Client: The target is a bacterial 1,4-dihydroxy-2-naphthoyl-CoA hydrolase: MNPSKFVREHRIRFAECDPAGIVFYPQYFVMFNNLLESWIDELLPEVGFAGYIGKLRFGLPTVHLEADFQAISRMGDDVLLSLEVIRLGGKSLTLALGCTDLEGQVRMKVTQVLVSTSLDSHQAIELPGLLRLALTASSTSHKDNSERSAM

The starting minibinder is: PLRLRHVIVDVIPLPDPDGDVYYEVVLDIEDEDGNIDRYTALIFPESKGEPIYRIIARALYRYLEAHQ

This is the structural model for those sequences.
């Protein structure tokens, strides 16, 4: 599996929609968070998302997000939710998240910047080694000049 | 109903006098008619450790509710 790309089929639920049966914009962020948690569970199966937060005391809070809404999604639609790592920094991670129909037509997309933090100190920290190793063990290449020198 | 084209969200954690954290959430919003708006919400977590995606969702919900 490519750990920098993650896709799941999702059926749009009644609870995710406004009274006209159209996805209510804030619900996309809930869907993408559920996708992200599933991604961490698969990427780090010995620890999972719950262990990453609760046992290891690491966080990945969002500091910046851009959302483009290109087409509506309706109750009962089958969509593909996707997550791809598009930048791996020292203390940050940039994700491209998307919602498409089953033919690949874009409904909406998000670019999201997450900052690695300690939940004990509440300070930004270098991405923990377990996460960095999992992301770079795929086909994702090292960032050139910053390898090891930032550690 | 308000139809959105693009939203930019910045989340800024701020210290609370009691040692907890609250958030300044800044939304830059473009609707489908090309109207541009900027909205700032102060979001106080409903519980310790409330996830940021919920903080963002609550801010956007407030905006949409106020612009019915």
């Amino acid at each position: 599996m490519n750990p920098s790309k993650f896709v799941r089929e999702h059926r749009i639920r009644f609870a995710e929609c406004d009274p006209a049966g159209i996805v209510f914009y804030p619900q996309y962020f809930v869907m993408f968070n559920n996708l992200l948690e599933s991604w961490i569970d698969e990427l780090l199966p010995e620890v999972g998302f719950a262990g990453y937060i609760g046992k290891l005391r690491f966080g990945l809070p969002t500091v910046h997000l851009e959302a483009d809404f290109q087409a509506i999604s309706r109750m009962g639609d089958d969509v593909l939710l996707s997550l791809e790592v598009i930048r791996l920094g020292g203390k940050s991670l940039t994700l491209a998240l998307g919602c498409t129909d089953l033919e690949g037509q874009v409904r909406m997309k998000v670019t999201q910047v997450l900052v690695s933090t300690s939940l004990d100190s509440h300070q930004a920290i270098e991405l923990p080694g377990l996460l960095r190793l999992a992301l770079t063990a795929s086909s994702t290449s090292h960032k050139d000049n910053s390898e090891r020198s930032a550690m | 109903p308000l139809r959105l084209r693009h939203v930019i969200v910045d989340v800024i954690p701020l210290p609370d006098p009691d040692g907890d954290v609250y958030y300044e959430v800044v939304l830059d919003i473009e609707d489908e008619d090309g109207n541009i708006d900027r909205y700032t919400a102060l979001i106080f977590p409903e519980s310790k450790g409330e996830p940021i995606y919920r903080i963002i969702a609550r801010a956007l919900y407030r905006y949409l509710e106020a612009h019915q």

Consultant: All the structures and binding outcomes here are predicted, and none is measured.

Client: The first round changes the binder's helix: isoleucine 56 to glutamine and leucine 60 to tyrosine. What happens?

Consultant: The calculation strongly disfavors the pair. Ile56 originally rests against target Phe29 and Thr62, and Leu60 against target Tyr25, Pro26 and Phe29. The variant has no reliable placement, so this largely nonpolar patch may resist added polarity or bulk.

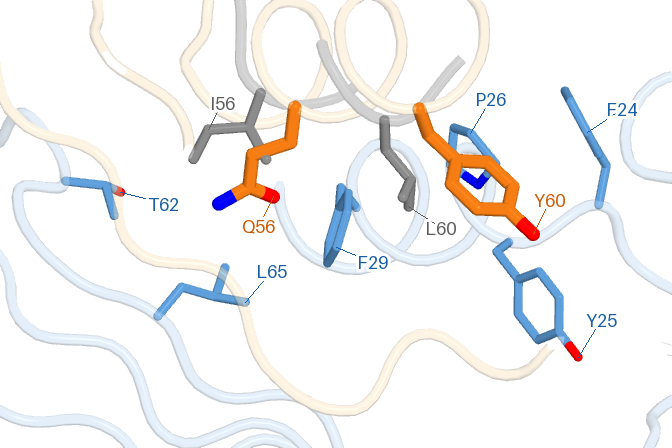
Isoleucine 56 to glutamine and leucine 60 to tyrosine are overlaid on the earlier pose, old side chains gray, new ones orange, and target residues, including Phe29, blue. Only one of the repeated predictions is pictured each time, with dashes for its possible hydrogen bonds; only those that persist from model to model count as bonds in the text.

Client: What about leucine 4 to valine, in the binder's opening loop, with tyrosine 53 to valine in its helix?

Consultant: They are heavily disfavored. Val4 still touches target Tyr25 and Phe69 but loses the backbone hydrogen bond to Tyr25. Position 53 keeps target Asn33 and trades Val30 for Phe29. Binder Arg3 gains a salt bridge to target Asp18, perhaps outweighed by packing lost at binder Ile56 and Leu64.

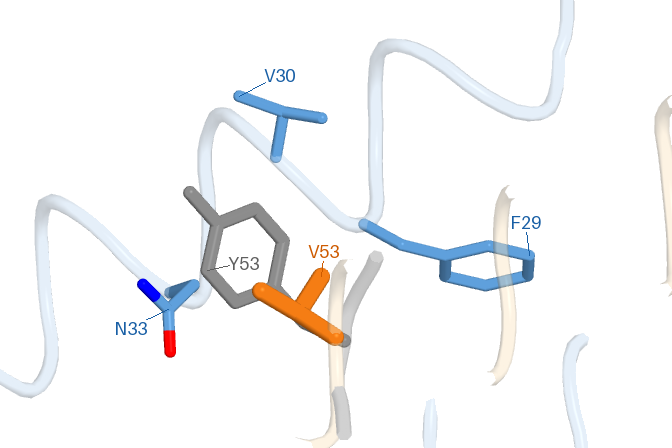
Tyrosine 53 to valine appears beside target Phe29, Val30 and Asn33.

Client: And arginine 5 to tyrosine, on the binder's first strand, with leucine 64 to glutamine in the helix?

Consultant: This round is disfavored. Tyr5 preserves the backbone bond to target Phe69. Leu64 covers target Phe24, Tyr25 and Pro26, whereas Gln64 packs only against Phe24 and hydrogen-bonds to Tyr25. That bond may be poor compensation for nonpolar coverage.

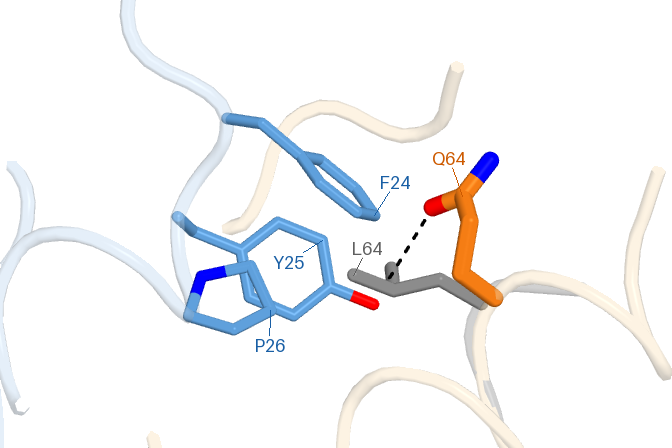
Leucine 64 to glutamine is shown with target Phe24, Tyr25 and Pro26.

Client: How do arginine 3 to phenylalanine in the loop and alanine 57 to lysine in the helix fare?

Consultant: They are sharply disfavored, with no dependable pose. Arg3 only grazes target Tyr25 and Ile72, as Ala57 does target Pro26 and Phe29. A long, charged lysine might fit badly there, though either substitution could be responsible.

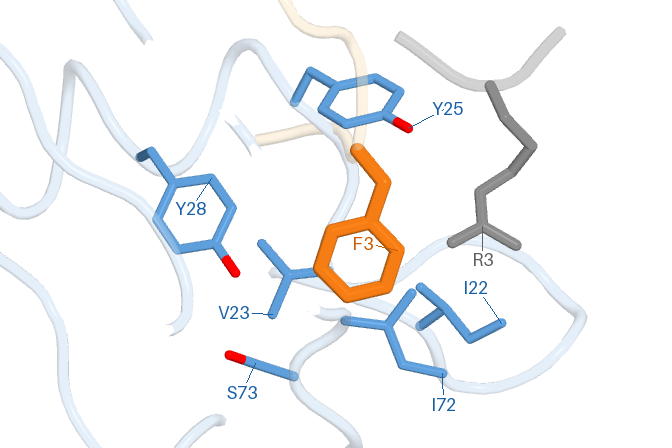
Arginine 3 to phenylalanine is overlaid on the earlier pose near target Tyr25 and Ile72.

Client: What of arginine 5 to valine and histidine 6 to phenylalanine, both on the strand?

Consultant: The calculation disfavors them by a wide margin. The original residues hydrogen-bond to the backbone of target Phe69 and Ala67, respectively. Phenylalanine's side chain cannot make histidine's bond, but without a trustworthy pose that explanation stays tentative.

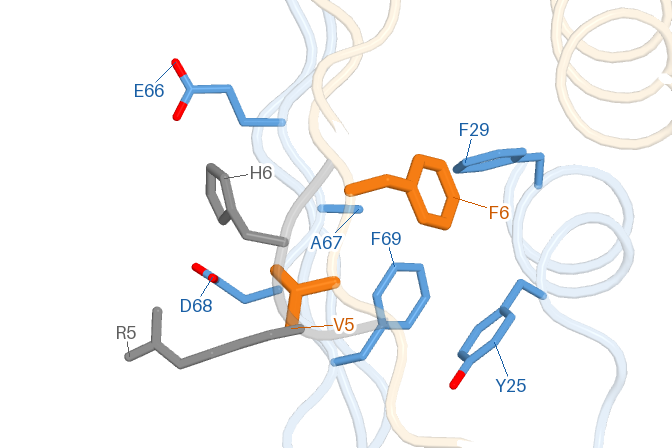
Arginine 5 to valine and histidine 6 to phenylalanine are superimposed on the earlier pose by target Ala67 and Phe69.

Client: Suppose the strand takes valine 7 to lysine, and the helix tyrosine 53 to asparagine?

Consultant: That is strongly disfavored, and the binder's placement becomes uncertain. Val7 pairs with the backbone of target Ala67 and leans on Phe69, while Tyr53 meets target Val30 and Asn33. Both replacements are more polar, which plausibly undermines that packing.

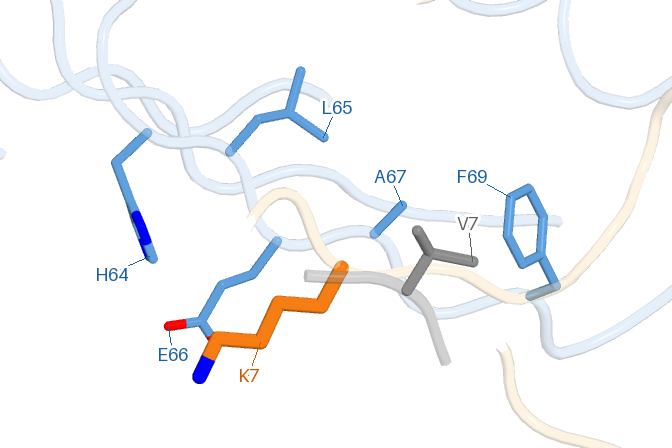
Valine 7 to lysine is laid over the earlier pose beside target Ala67 and Phe69.

Client: And arginine 3 to histidine with leucine 60 to arginine?

Consultant: The pair is greatly disfavored, and no convincing complex emerges. Arg3 hardly engages the target, so suspicion falls on putting a charge where Leu60 nestles among target Tyr25, Pro26 and Phe29, although the effects aren't separated.

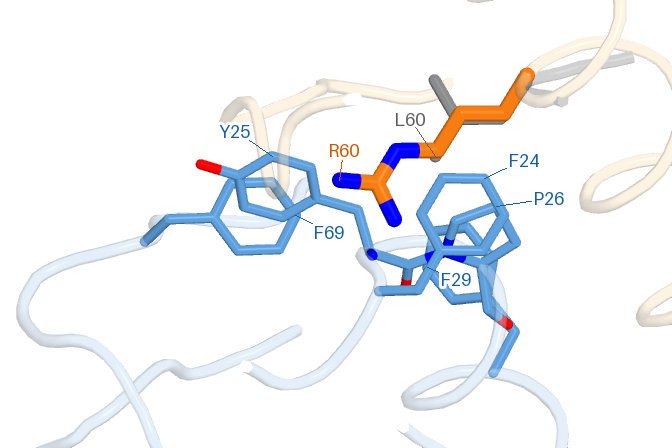
Leucine 60 to arginine is overlaid on the earlier pose against target Tyr25, Pro26 and Phe29.

Client: What comes of histidine 6 to arginine with leucine 64 to phenylalanine?

Consultant: The calculation is about indifferent, so the starting design remains the current lead. Arg6 exchanges the bond to target Ala67 for salt bridges with Glu66 and Asp68. Phe64 retains leucine's partners, while binder Leu60 loses target Tyr25. Gains and losses may cancel.

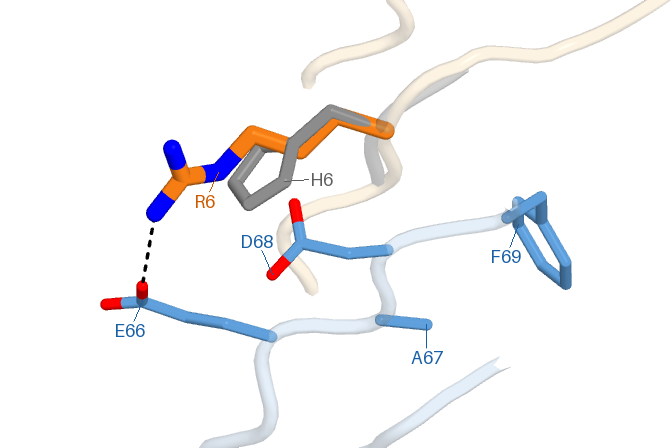
Histidine 6 to arginine appears with target Glu66 and Asp68.

Client: How about leucine 2 to asparagine in the loop and valine 11 to alanine on the strand?

Consultant: These come out disfavored. Position 2 gives up a faint touch on target Tyr25, and position 11 loses its backbone bond to target Val63. Alanine suits strands less well than valine, so the pairing may fray.

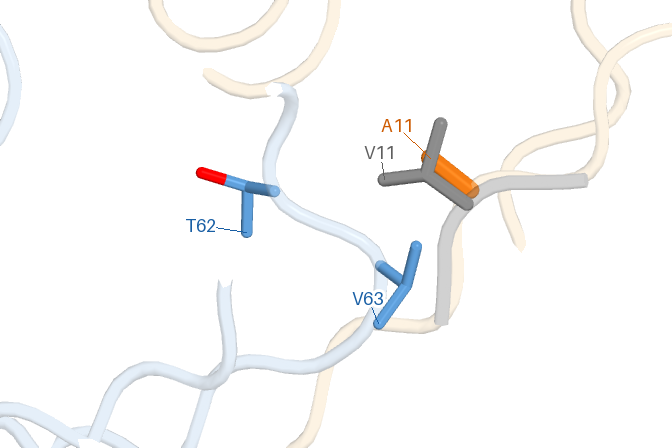
Valine 11 to alanine is drawn beside target Thr62 and Val63.

Client: And within the loop, arginine 3 to glutamate with leucine 4 to tryptophan?

Consultant: The calculation disfavors this combination. Glu3 adds a hydrogen bond to target Tyr25, and Trp4 keeps leucine's contacts with target Tyr25 and Phe69. However, binder Leu60 and Leu64 lose Tyr25, and binder Ile56 loses target Phe29, suggesting that the altered loop unsettles the helix.

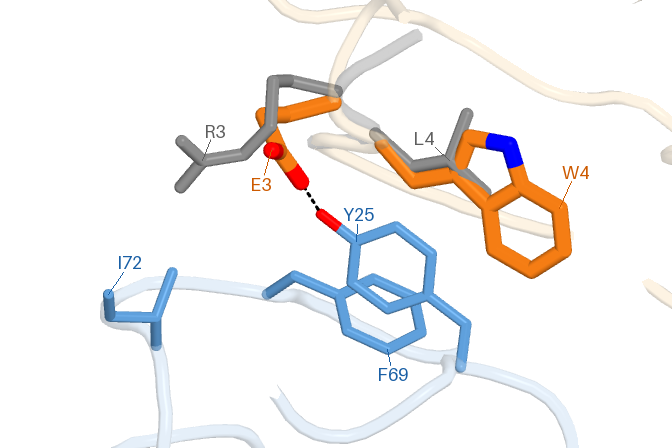
Arginine 3 to glutamate and leucine 4 to tryptophan are shown near target Tyr25 and Phe69.

Client: What about histidine 6 to arginine with isoleucine 36 to lysine, on the binder's third strand?

Consultant: This pair is favored, and both substitutions carry forward into the current lead. In place of histidine's bond to target Ala67, Arg6 forms salt bridges with target Glu66 and Asp68 and lies against Asp68. Position 36 has no lasting target contact before or after. Charge matching probably helps, but Arg6 also appears in the earlier neutral pair, so it cannot take sole credit.

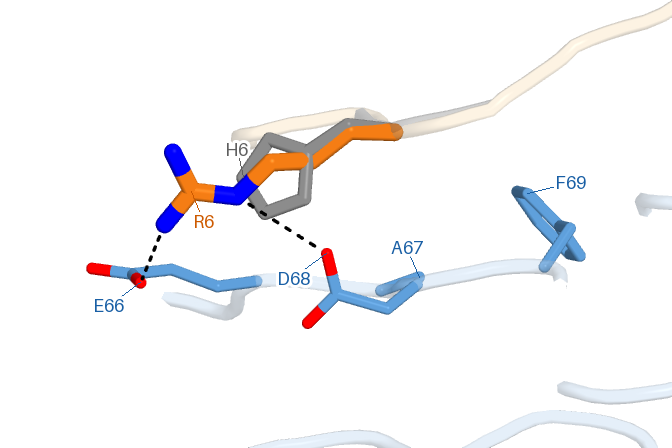
Histidine 6 to arginine is pictured alongside target Glu66, Ala67 and Asp68.

Client: From that lead, how do arginine 5 to isoleucine and leucine 64 to tyrosine do?

Consultant: They are disfavored. Ile5 maintains the backbone bond to target Phe69, and Tyr64 holds target Phe24 and Tyr25 but loses Pro26. Binder Leu4 also loses its bond to Tyr25, and binder Ile56 its contact with target Phe29, hinting at a looser overall fit.

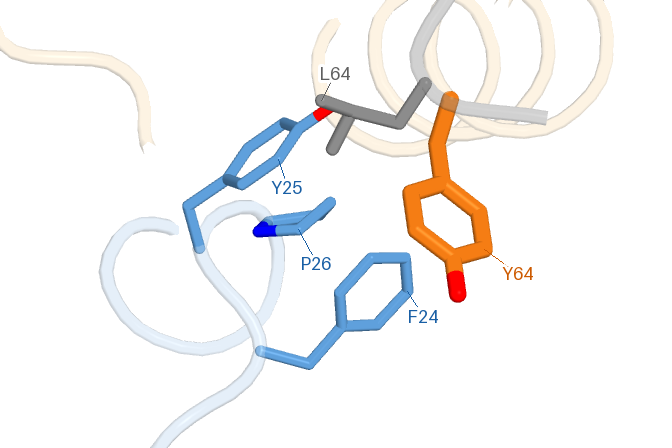
Leucine 64 to tyrosine appears with target Phe24, Tyr25 and Pro26.

Client: And valine 9 to threonine on the strand, with tyrosine 53 to histidine?

Consultant: The calculation strongly disfavors them. Thr9 preserves valine's contacts with target His64 and Leu65. His53 swaps target Val30 for Phe29 and adds a hydrogen bond to Asn33. These contacts don't explain so large a drop.

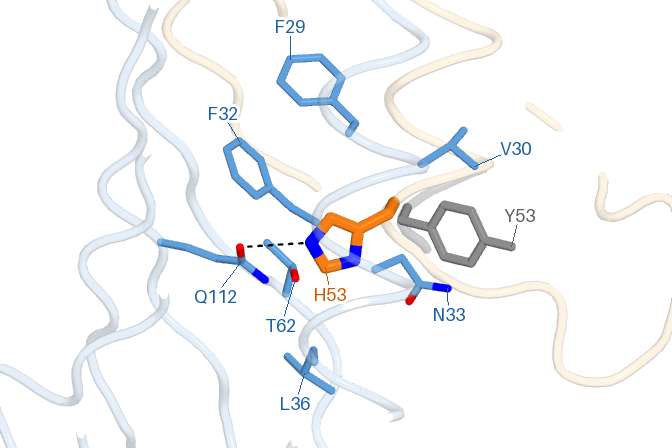
Tyrosine 53 to histidine is shown among target Phe29, Val30 and Asn33.

Client: What happens with isoleucine 56 to valine and leucine 60 to glutamate?

Consultant: The result is heavily disfavored and has no reliable pose. Valine shortens the side chain reaching target Phe29 and Thr62, while glutamate brings charge to target Tyr25, Pro26 and Phe29. Burying that charge is probably costly.

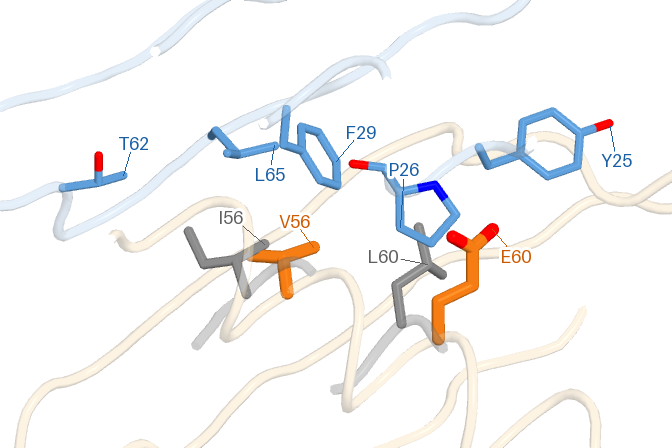
Isoleucine 56 to valine and leucine 60 to glutamate are superimposed on the earlier pose near target Tyr25, Phe29 and Thr62.

Client: And tyrosine 53 to alanine with leucine 64 to phenylalanine?

Consultant: They are neither favored nor disfavored, so the current lead stays. Ala53 keeps target Asn33 but loses Val30, and Phe64 keeps target Phe24 and Tyr25 but loses Pro26. Binder Ala57 and Tyr61 now reach Pro26, possibly compensating. A large ring at 53 seems dispensable.

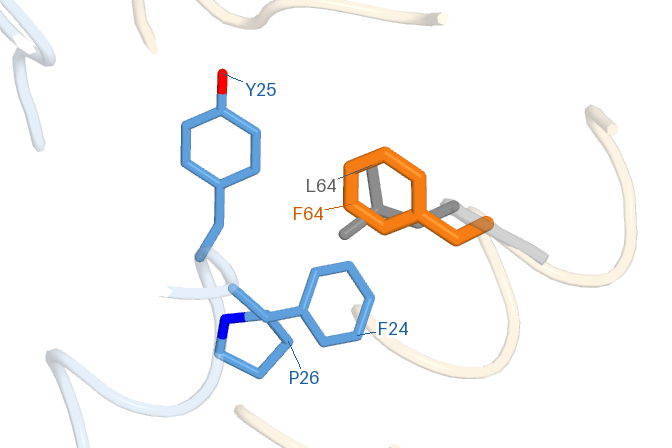
Leucine 64 to phenylalanine is drawn by target Phe24, Tyr25 and Pro26.

Client: What about tyrosine 53 to leucine and its helix neighbor, arginine 54 to histidine?

Consultant: The calculation favors the pair, and both join the current lead. Leu53 keeps target Asn33 and leaves Val30 for the rings of Phe29 and Phe32. His54 settles against target Val30 and Asn33, where arginine has no persistent contact. Binder Pro51 also gains target Asn33, and binder Ala57 gains target Pro26 and Phe29. The helix seems to sit more snugly, though neither substitution is tested alone.

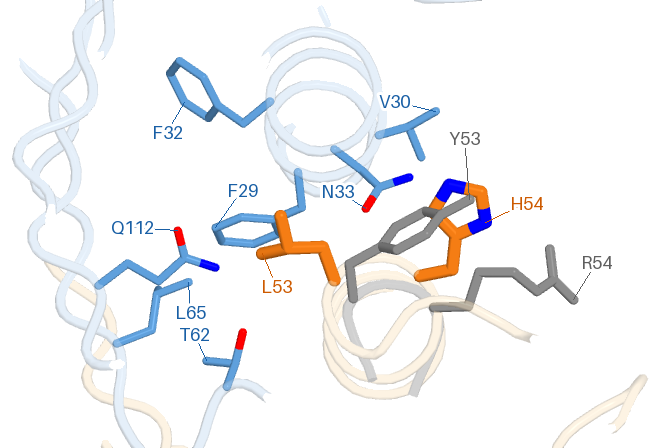
Tyrosine 53 to leucine and arginine 54 to histidine appear with target Phe29, Val30, Phe32 and Asn33.

Client: Which design comes out best overall?

Consultant: The one carrying Arg6, Lys36, Leu53 and His54 is favored over the start and has a confidently predicted interface: PLRLRRVIVDVIPLPDPDGDVYYEVVLDIEDEDGNKDRYTALIFPESKGEPILHIIARALYRYLEAHQ

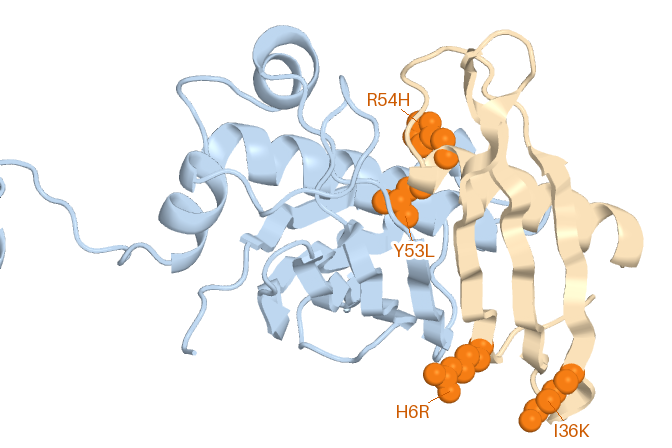
The whole final complex shows the target in pale blue, the binder in pale orange, and the side chains that differ from the start as orange spheres.

Client: So what does this target want from a binder?

Consultant: The predictions favor a strand and helix working together. Binder positions 5, 7, 9 and 11 pair through their backbones with target Phe69, Ala67, Leu65 and Val63, with strand-friendly valines at 7, 9 and 11. Arginine at binder position 6 complements target Glu66 and Asp68.

Binder Leu4, Ile56, Leu60, Tyr61 and Leu64 supply hydrophobic cover for target Phe24, Tyr25, Pro26 and Phe29, with a small alanine at 57. Binder Leu53 and His54 together extend the packing across target Val30, Phe32 and Asn33.

Since substitutions come in pairs, the cautions are inferences: avoid charged or polar side chains at binder position 60, lysine at 7 or 57, glutamine or tyrosine at 64, and changes that loosen the strand pairing. Above all, the predictions favor keeping the helix's nonpolar packing over trading it for extra hydrogen bonds.